# Side-chain requirements of a minibinder for a DUF192 domain

The binder covers a surface of the DUF192 domain-containing protein from Anaerolineae where short helices and loops display hydrophobic side chains, a histidine and several charged groups. It is a 63-residue minibinder that meets this surface mainly with a four-stranded sheet.

Target sequence: MNPMSIVEIKNLSRPLHQPLQVAYCKDFGCKLRGLTFRRALAMDEGLLMDNLRESKLDSAIHMMGVFFDLGIIWLGEDLKVIDRQFARRWLSILSPSRPARYILEVHPDRLGEFEIGHEISY

Starting binder: EELTFELRPANVKIDGKRMPALVLTISDDDGDAILDVLTPDGLFRFRENDPEDRERLEVEYDR

Predicted complex (target, then binder):
């Protein structure tokens, strides 16, 4: 089991309004641990899921068991934004417009800081 | 390529333990699928094409 590491997300196409530091996860168990704070997600935190390859199946997300709303940003192998969507707590089941490698999960109010085609670094 | 999503209540047996569950099946057109199983013990992910996962999980759907 890999230890959870924290990475800083930068938007190389448009400076973020405030820092964004997220848990970097390569497996489903890590994703579950990253969501252990059940009441809310702060504006400066989140989770970056790395599927290690582009995959549509592994890039689907659902909010079953998630108690707060999320902003979902899908990134390709090239770290460019493929798609972004709001995810409603408990209810949303979402997939990106095309296969993604990364899923960035943030506070919903951070969605506007990302546009399709933006280049992201971590 | 489109994903199919199906959410169904079920009774599951995971590693010998029987529990009520909600099972979300996410499948693609190529016959691959993920089952996310929400139980009183937590959320578990199983892959349909993984023999170890197939051995660990039994699902009984209502009707």
């Amino acid at each position: 089991m890999n230890p959870m590491s924290i990475v800083e997300i930068k938007n190389l196409s448009r400076p973020l309004h405030q820092p964004l530091q997220v848990a970097y996860c390569k497996d489903f168990g890590c994703k579950l641990r990253g969501l252990t704070f059940r009441r809310a997600l702060a504006m400066d935190e989140g989770l970056l899921m790395d599927n290690l390859r582009e995959s549509k199946l592994d890039s689907a997300i659902h909010m079953m068991g998630v108690f707060f709303d999320l902003g979902i940003i899908w990134l390709g192998e090239d770290l460019k934004v493929i798609d972004r969507q709001f995810a409603r707590r408990w209810l949303s089941i979402l997939s990106p417009s095309r296969p993604a490698r990364y899923i960035l999960e943030v506070h919903p109010d951070r969605l506007g800081e990302f546009e399709i085609g933006h280049e992201i670094s971590y | 390529e489109e994903l199919t999503f199906e959410l169904r209540p079920a009774n599951v047996k995971i590693d010998g333990k029987r529990m009520p569950a909600l099972v979300l099946t996410i499948s693609d057109d190529d016959g691959d699928a993920i089952l996310d199983v929400l139980t009183p013990d937590g959320l578990f992910r199983f892959r349909e094409n993984d023999p170890e996962d197939r051995e660990r999980l039994e699902v009984e759907y209502d009707r």

In the starting complex, binder L3, I26, D32 and I34 surround target L57, while binder F5 and L24 lie against target I93. Binder D36 hydrogen-bonds to target H62, and binder L43 and R45 cover target F28. All structures and binding outcomes here are computed predictions rather than measurements. Each trial is built on, and compared with, the best design so far.

## The N-terminus and the face of the sheet

In trial 1, E1->Q is predicted to be beneficial and is carried forward. Both residues make the same backbone hydrogen bond to target K56, so the contacts do not explain why the neutral amide is preferred.

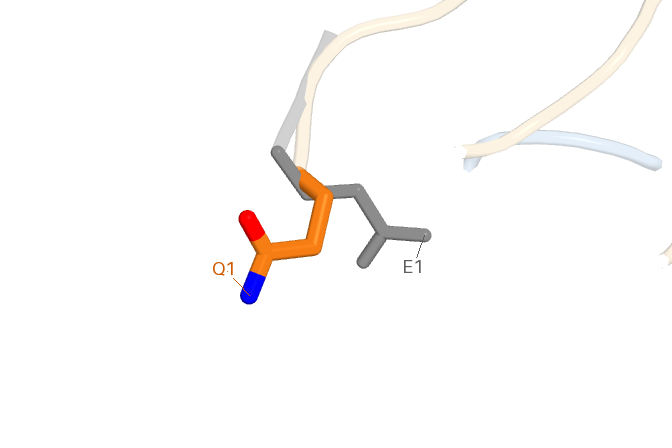
E1->Q, with no target residue near enough to draw; close-ups show old side chains in gray, new ones in orange and target residues in blue. Only one of the repeated predictions is pictured each time, with dashes for its possible hydrogen bonds; the text goes by what most predictions agree on, which may be fewer bonds.

Trial 2, S27->A/L38->Y/R45->I, comes out far behind in the prediction, with no reliable binding pose. Binder S27 and L38 only graze target L57 and M64, respectively, whereas R45 rests on target F28. A bulky ring at 38 or a branched residue at 45 may fit poorly, but the effects cannot be separated.

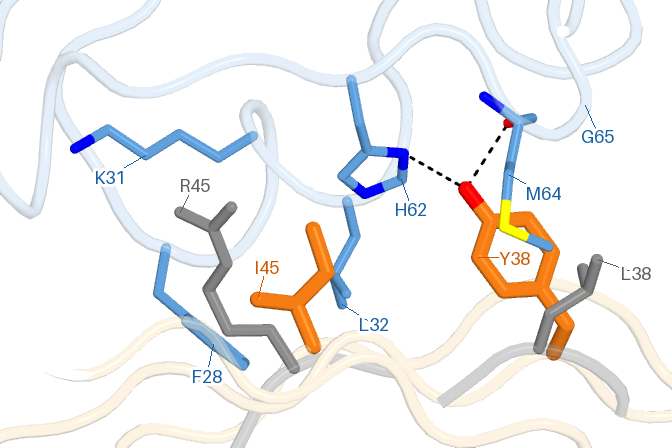
L38->Y and R45->I beside target F28, L32, H62 and M64.

L3->K/D36->E/R47->K, in trial 3, is predicted to be strongly deleterious and leaves the pose uncertain. Lysine replaces a leucine that packs against target K56 and L57, possibly introducing repulsion. The other substitutions keep their charges but alter the groups that hydrogen-bond to target H62 and form a salt bridge with target D58.

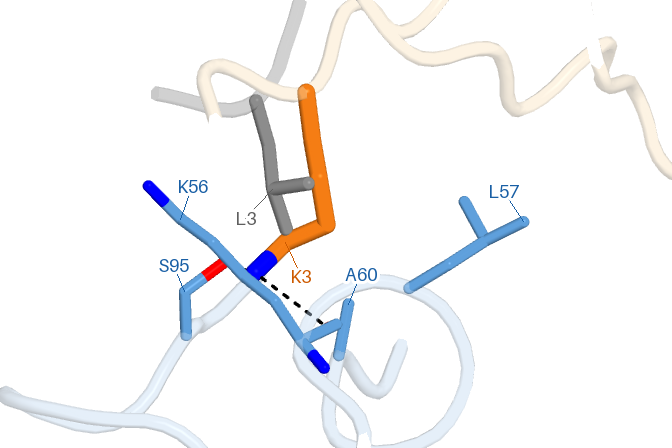
L3->K near target K56, L57, A60 and S95.

For Q1->F/L24->H/R45->T in trial 4, the prediction is also much worse, and no dependable complex emerges. Binder L24 normally touches target H62, M64 and I93, a largely nonpolar patch that may suit histidine poorly. The residues contacting target K56 and F28 change too, so the cause is unresolved.

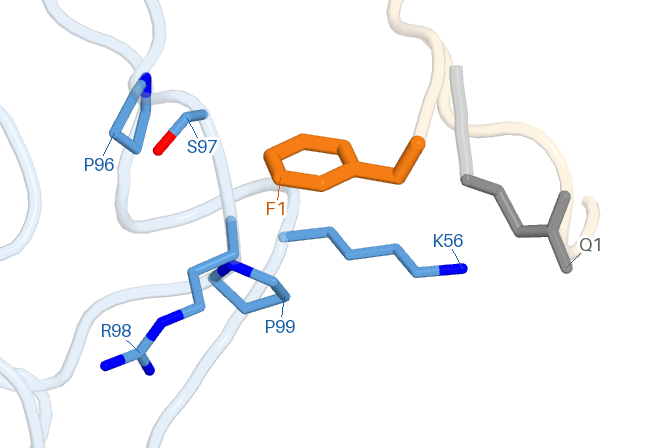
Q1->F with target K56, P96, S97, R98 and P99.

Trial 5 combines F5->Y/D28->W/R45->V and falls far behind in the prediction, without a trustworthy pose. It adds a hydroxyl to the ring lying on target A60 and I93, puts a large indole at the edge of target L57, and shortens the side chain over target F28. Any of these could disturb the fit.

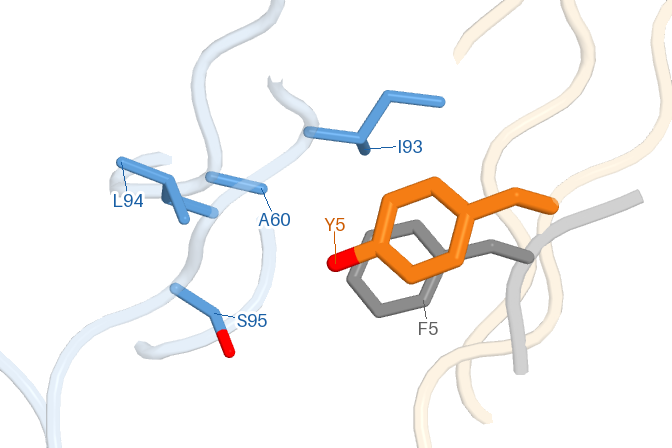
F5->Y beside target A60, I93, L94 and S95.

## Strands 3 and 4, from target L57 to F28

In trial 6, A33->S/D36->Y/P51->D is predicted to be neutral and is not kept. Binder Y36 trades the aspartate's hydrogen bond to target H62 for packing against target H62 and F28, which may be a roughly even exchange. Position 33 stays peripheral, position 51 makes no lasting contact, and binder F5 loses touch with target A60.

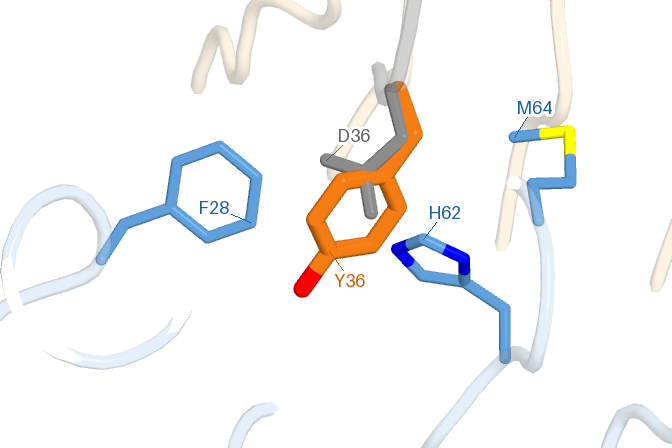
D36->Y among target F28, H62 and M64.

I34->K alone, in trial 7, comes out behind in the prediction. The isoleucine packs against target L57 and D58; the lysine still touches L57 and hydrogen-bonds to the backbone of target L57 and A60. However, binder F5 leaves target A60 and binder L43 leaves target F28, suggesting that the new bonds do not repay the lost packing in this background.

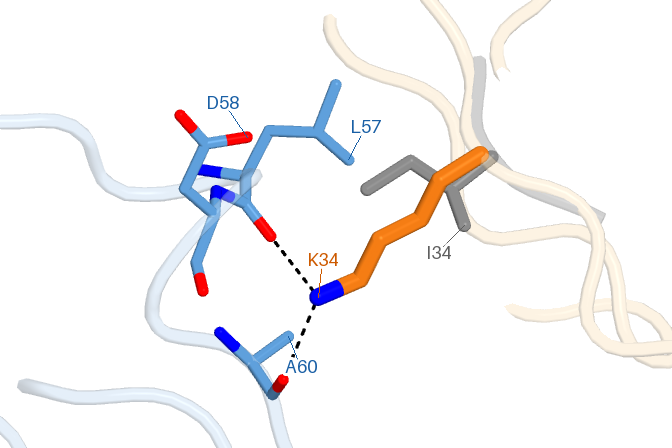
I34->K with target L57, D58 and A60.

Q1->E/D28->Y/L43->G is predicted to be strongly deleterious in trial 8. Binder E1 forms a salt bridge with target K56, and Y28 packs against target K56 and L57 while hydrogen-bonding to target S95. Binder R45 also gains backbone hydrogen bonds. Yet glycine gives up most of L43's coverage of target F28, L32 and H62, and binder L3 loses its packing. The added polar contacts apparently cannot offset these losses and the reversal of trial 1.

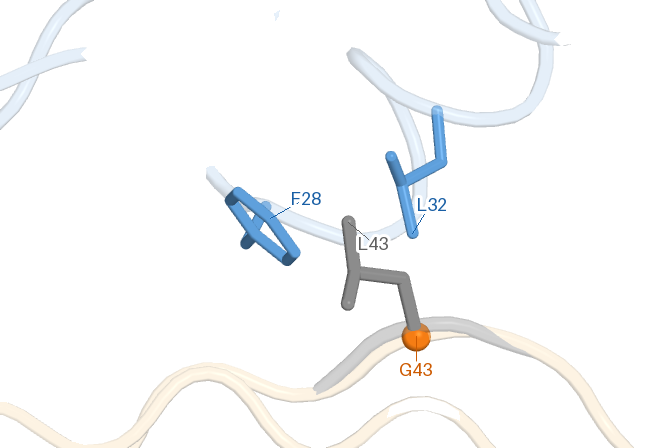
L43->G near target F28 and L32, with the old binder laid onto the new pose.

Trial 9, I34->K/D36->Y/R45->G, comes out ahead in the prediction, and all three substitutions are carried forward. Binder K34 makes the backbone hydrogen bonds seen in trial 7, with the same packing losses at F5 and L43. Y36 now lies against target L32 and H62, while G45 only brushes target F28 and L32. Removing the arginine may make room for the tyrosine or relieve repulsion near the lysine. R45->G is never tested alone, so the gain belongs to the combination.

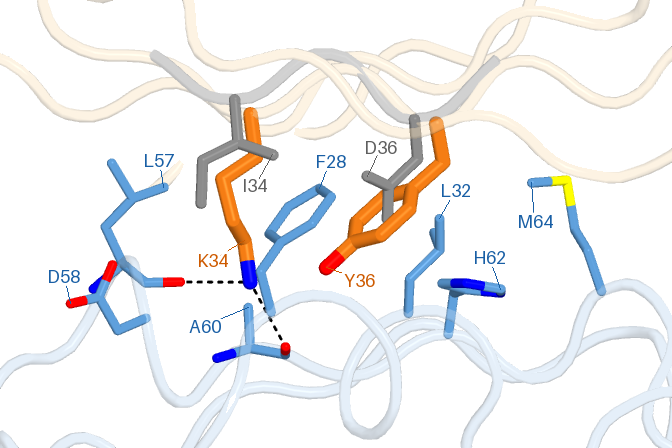
D36->Y and I34->K with target F28, L32, L57, D58, A60, H62 and M64.

## The binder's rim around target L57 and I93

In trial 10, I26->A is predicted to be strongly deleterious. Isoleucine packs against target L57 and A60, whereas alanine scarcely reaches L57. Binder F5 regains contact with target A60, but K34 loses its hydrogen bond to that residue. The methyl group is probably too small to fill this hydrophobic site.

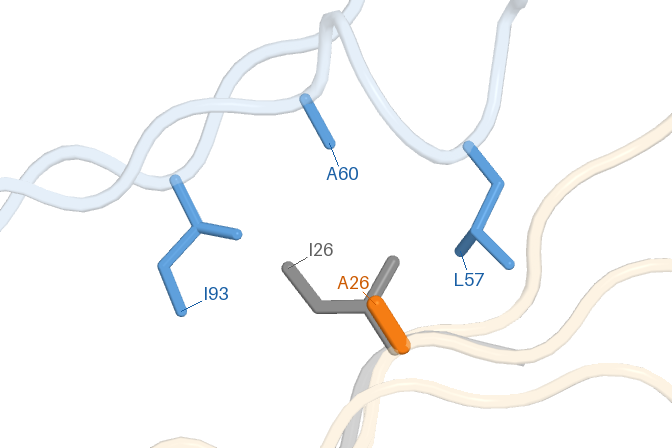
I26->A beside target L57, A60 and I93.

L3->F, in trial 11, comes out far behind, and the prediction no longer places the binder reliably. Phenylalanine is hydrophobic like the leucine it replaces, so the space against target K56 and L57 appears to select for shape as well.

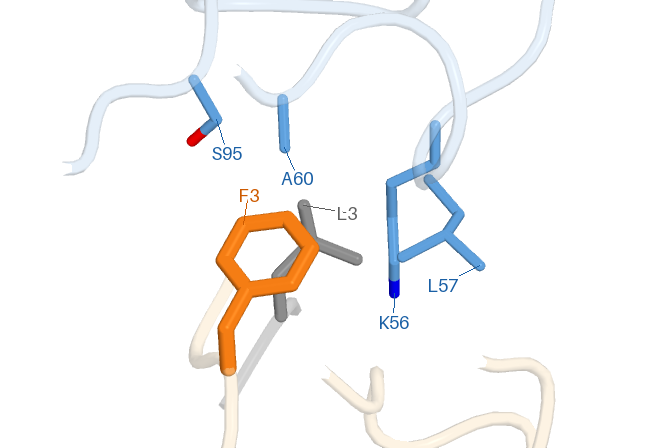
L3->F near target K56, L57, A60 and S95.

With F5->M/D28->F/K34->V, trial 12 is predicted to be much worse and yields no credible pose. Valine cannot supply K34's side-chain hydrogen bonds to the target backbone. The accompanying changes replace the ring on target I93 and add another beside target L57, so no single cause is established.

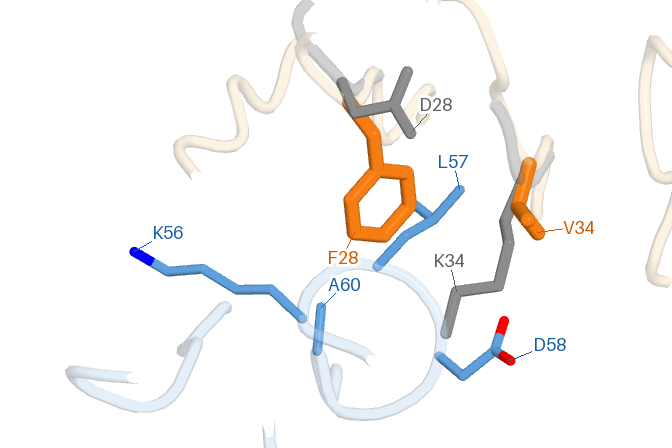
K34->V and D28->F near target K56, L57, D58 and A60, with the variant laid onto the earlier design's pose.

Trial 13 introduces L3->W, which is predicted to be strongly deleterious, again with an undefined pose. As with phenylalanine, a broad, rigid ring seems unable to reproduce leucine's fit against target K56 and L57.

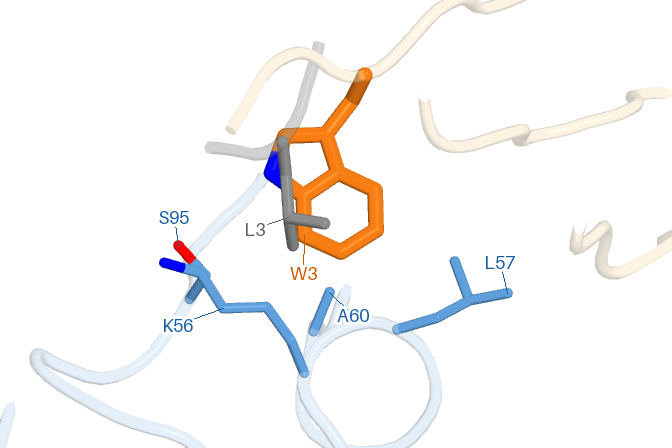
L3->W with target K56, L57, A60 and S95.

F5->N, in trial 14, is predicted to be neutral and is not retained. Asparagine still contacts target I93, and binder I26 now reaches that residue as well, perhaps compensating for the smaller side chain. An aromatic ring appears dispensable here.

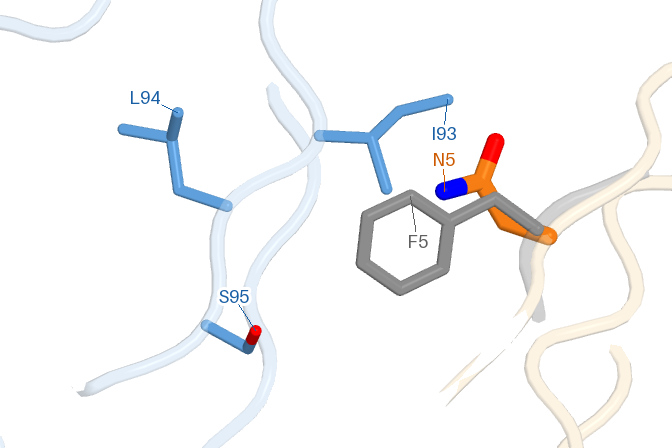
F5->N beside target I93, L94 and S95.

## The periphery and center of the sheet

In trial 15, L35->I/F44->Y/E48->K comes out ahead in the prediction and is carried forward. Binder positions 35 and 48 have no persistent target contact before or after, and position 44 only skims target L32. Elsewhere, binder K34 gains a hydrogen bond to the backbone of target D58, and L43 packs against target H62. The effect is probably indirect, perhaps a small adjustment of the sheet, and cannot be assigned to one substitution.

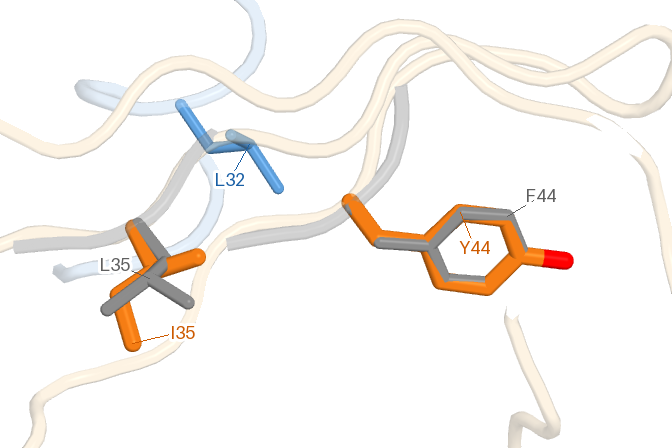
F44->Y and L35->I with target L32.

The prediction for trial 16, L3->Y/L24->Y/R47->E, is far worse, with no convincing pose. Rings replace the leucines against target L57 and I93, and a carboxylate replaces the salt-bridge partner of target D58, although it also removes a like charge near target R53. Given trials 11 and 13, the ring at position 3 might be enough to explain the loss.

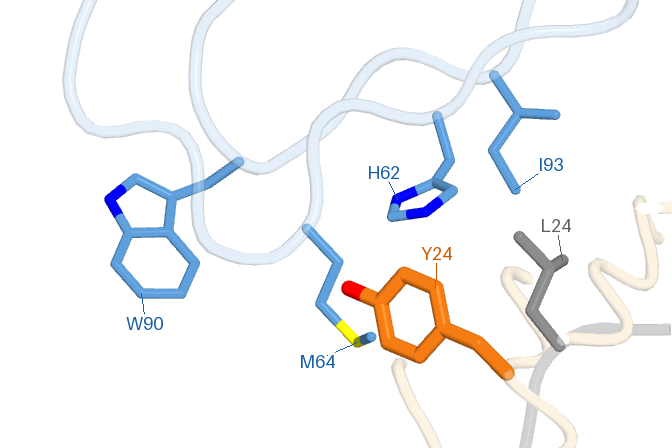
L24->Y among target H62, M64, W90 and I93.

R8->E/A33->S/G45->A is predicted to be deleterious in trial 17. Binder position 8 has no steady target contact, and position 33 remains marginal. A45 packs against target F28 and L32 more than glycine does, but binder K34 loses its bond to the target D58 backbone. The added methyl may shift the sheet, though it is not tested separately.

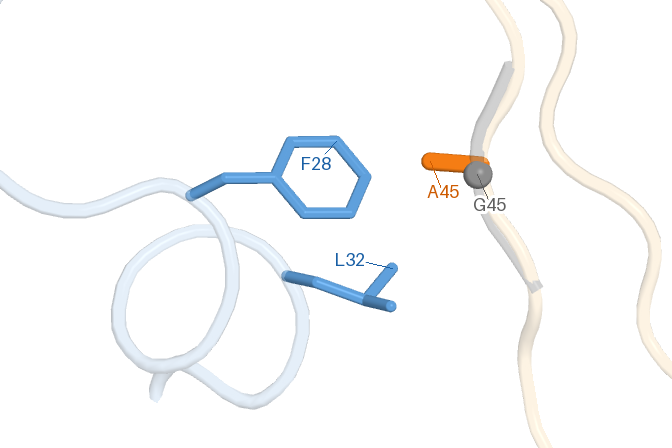
G45->A beside target F28 and L32.

Trial 18, I26->L, comes out behind in the prediction. Despite having the same volume, leucine only grazes target L57, A60 and I93, where isoleucine packs against L57 and A60. Together with the alanine result, this suggests that both size and branching matter.

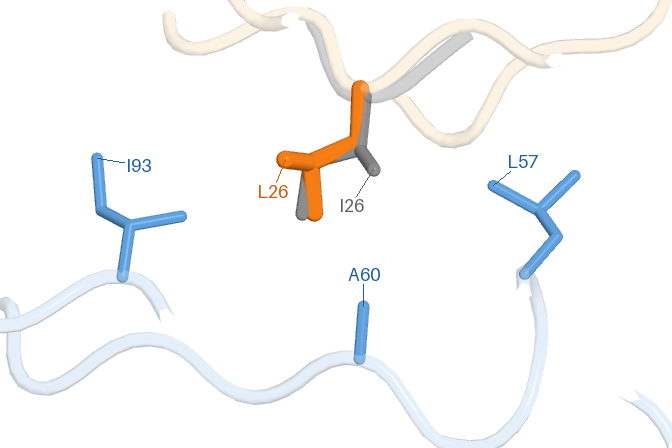
I26->L near target L57, A60 and I93.

## What the target favors

The best design overall comes from trial 15 and carries E1->Q/I34->K/L35->I/D36->Y/F44->Y/R45->G/E48->K. It is predicted to be far better than the starting binder, with a confidently modelled interface.

Final binder: QELTFELRPANVKIDGKRMPALVLTISDDDGDAKIYVLTPDGLYGFRKNDPEDRERLEVEYDR

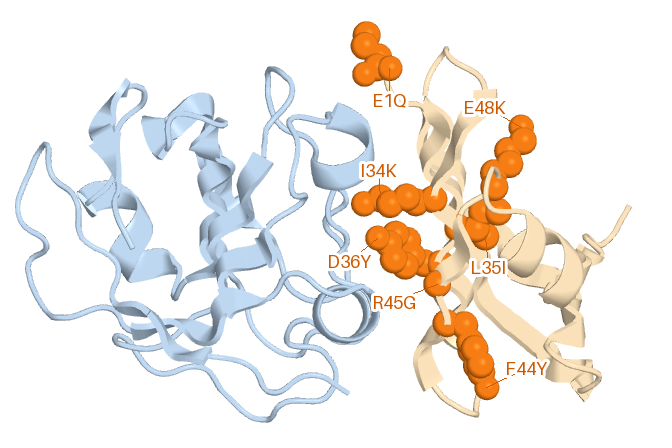
The final complex, with the target in pale blue, the binder in pale orange and side chains that differ from the start as orange spheres.

The predictions favor closely fitted aliphatic side chains around target L57: leucine at binder position 3 and isoleucine at 26. Glutamine is preferred to glutamate at position 1, while position 5 accepts either phenylalanine or asparagine against target I93.

Across the sheet, they favor binder K34 bonding to the backbone of target L57, D58 and A60, in combination with Y36 against target L32 and H62 and glycine at 45. Binder L24 and L43 supply hydrophobic packing around target H62, and R47 pairs with target D58, although these three are only ever replaced alongside other residues.

The changes to avoid, according to the predictions, are aromatic rings at binder position 3, a smaller or differently branched residue at 26, lysine at 34 without its accompanying substitutions, and new polar contacts gained at the expense of hydrophobic packing.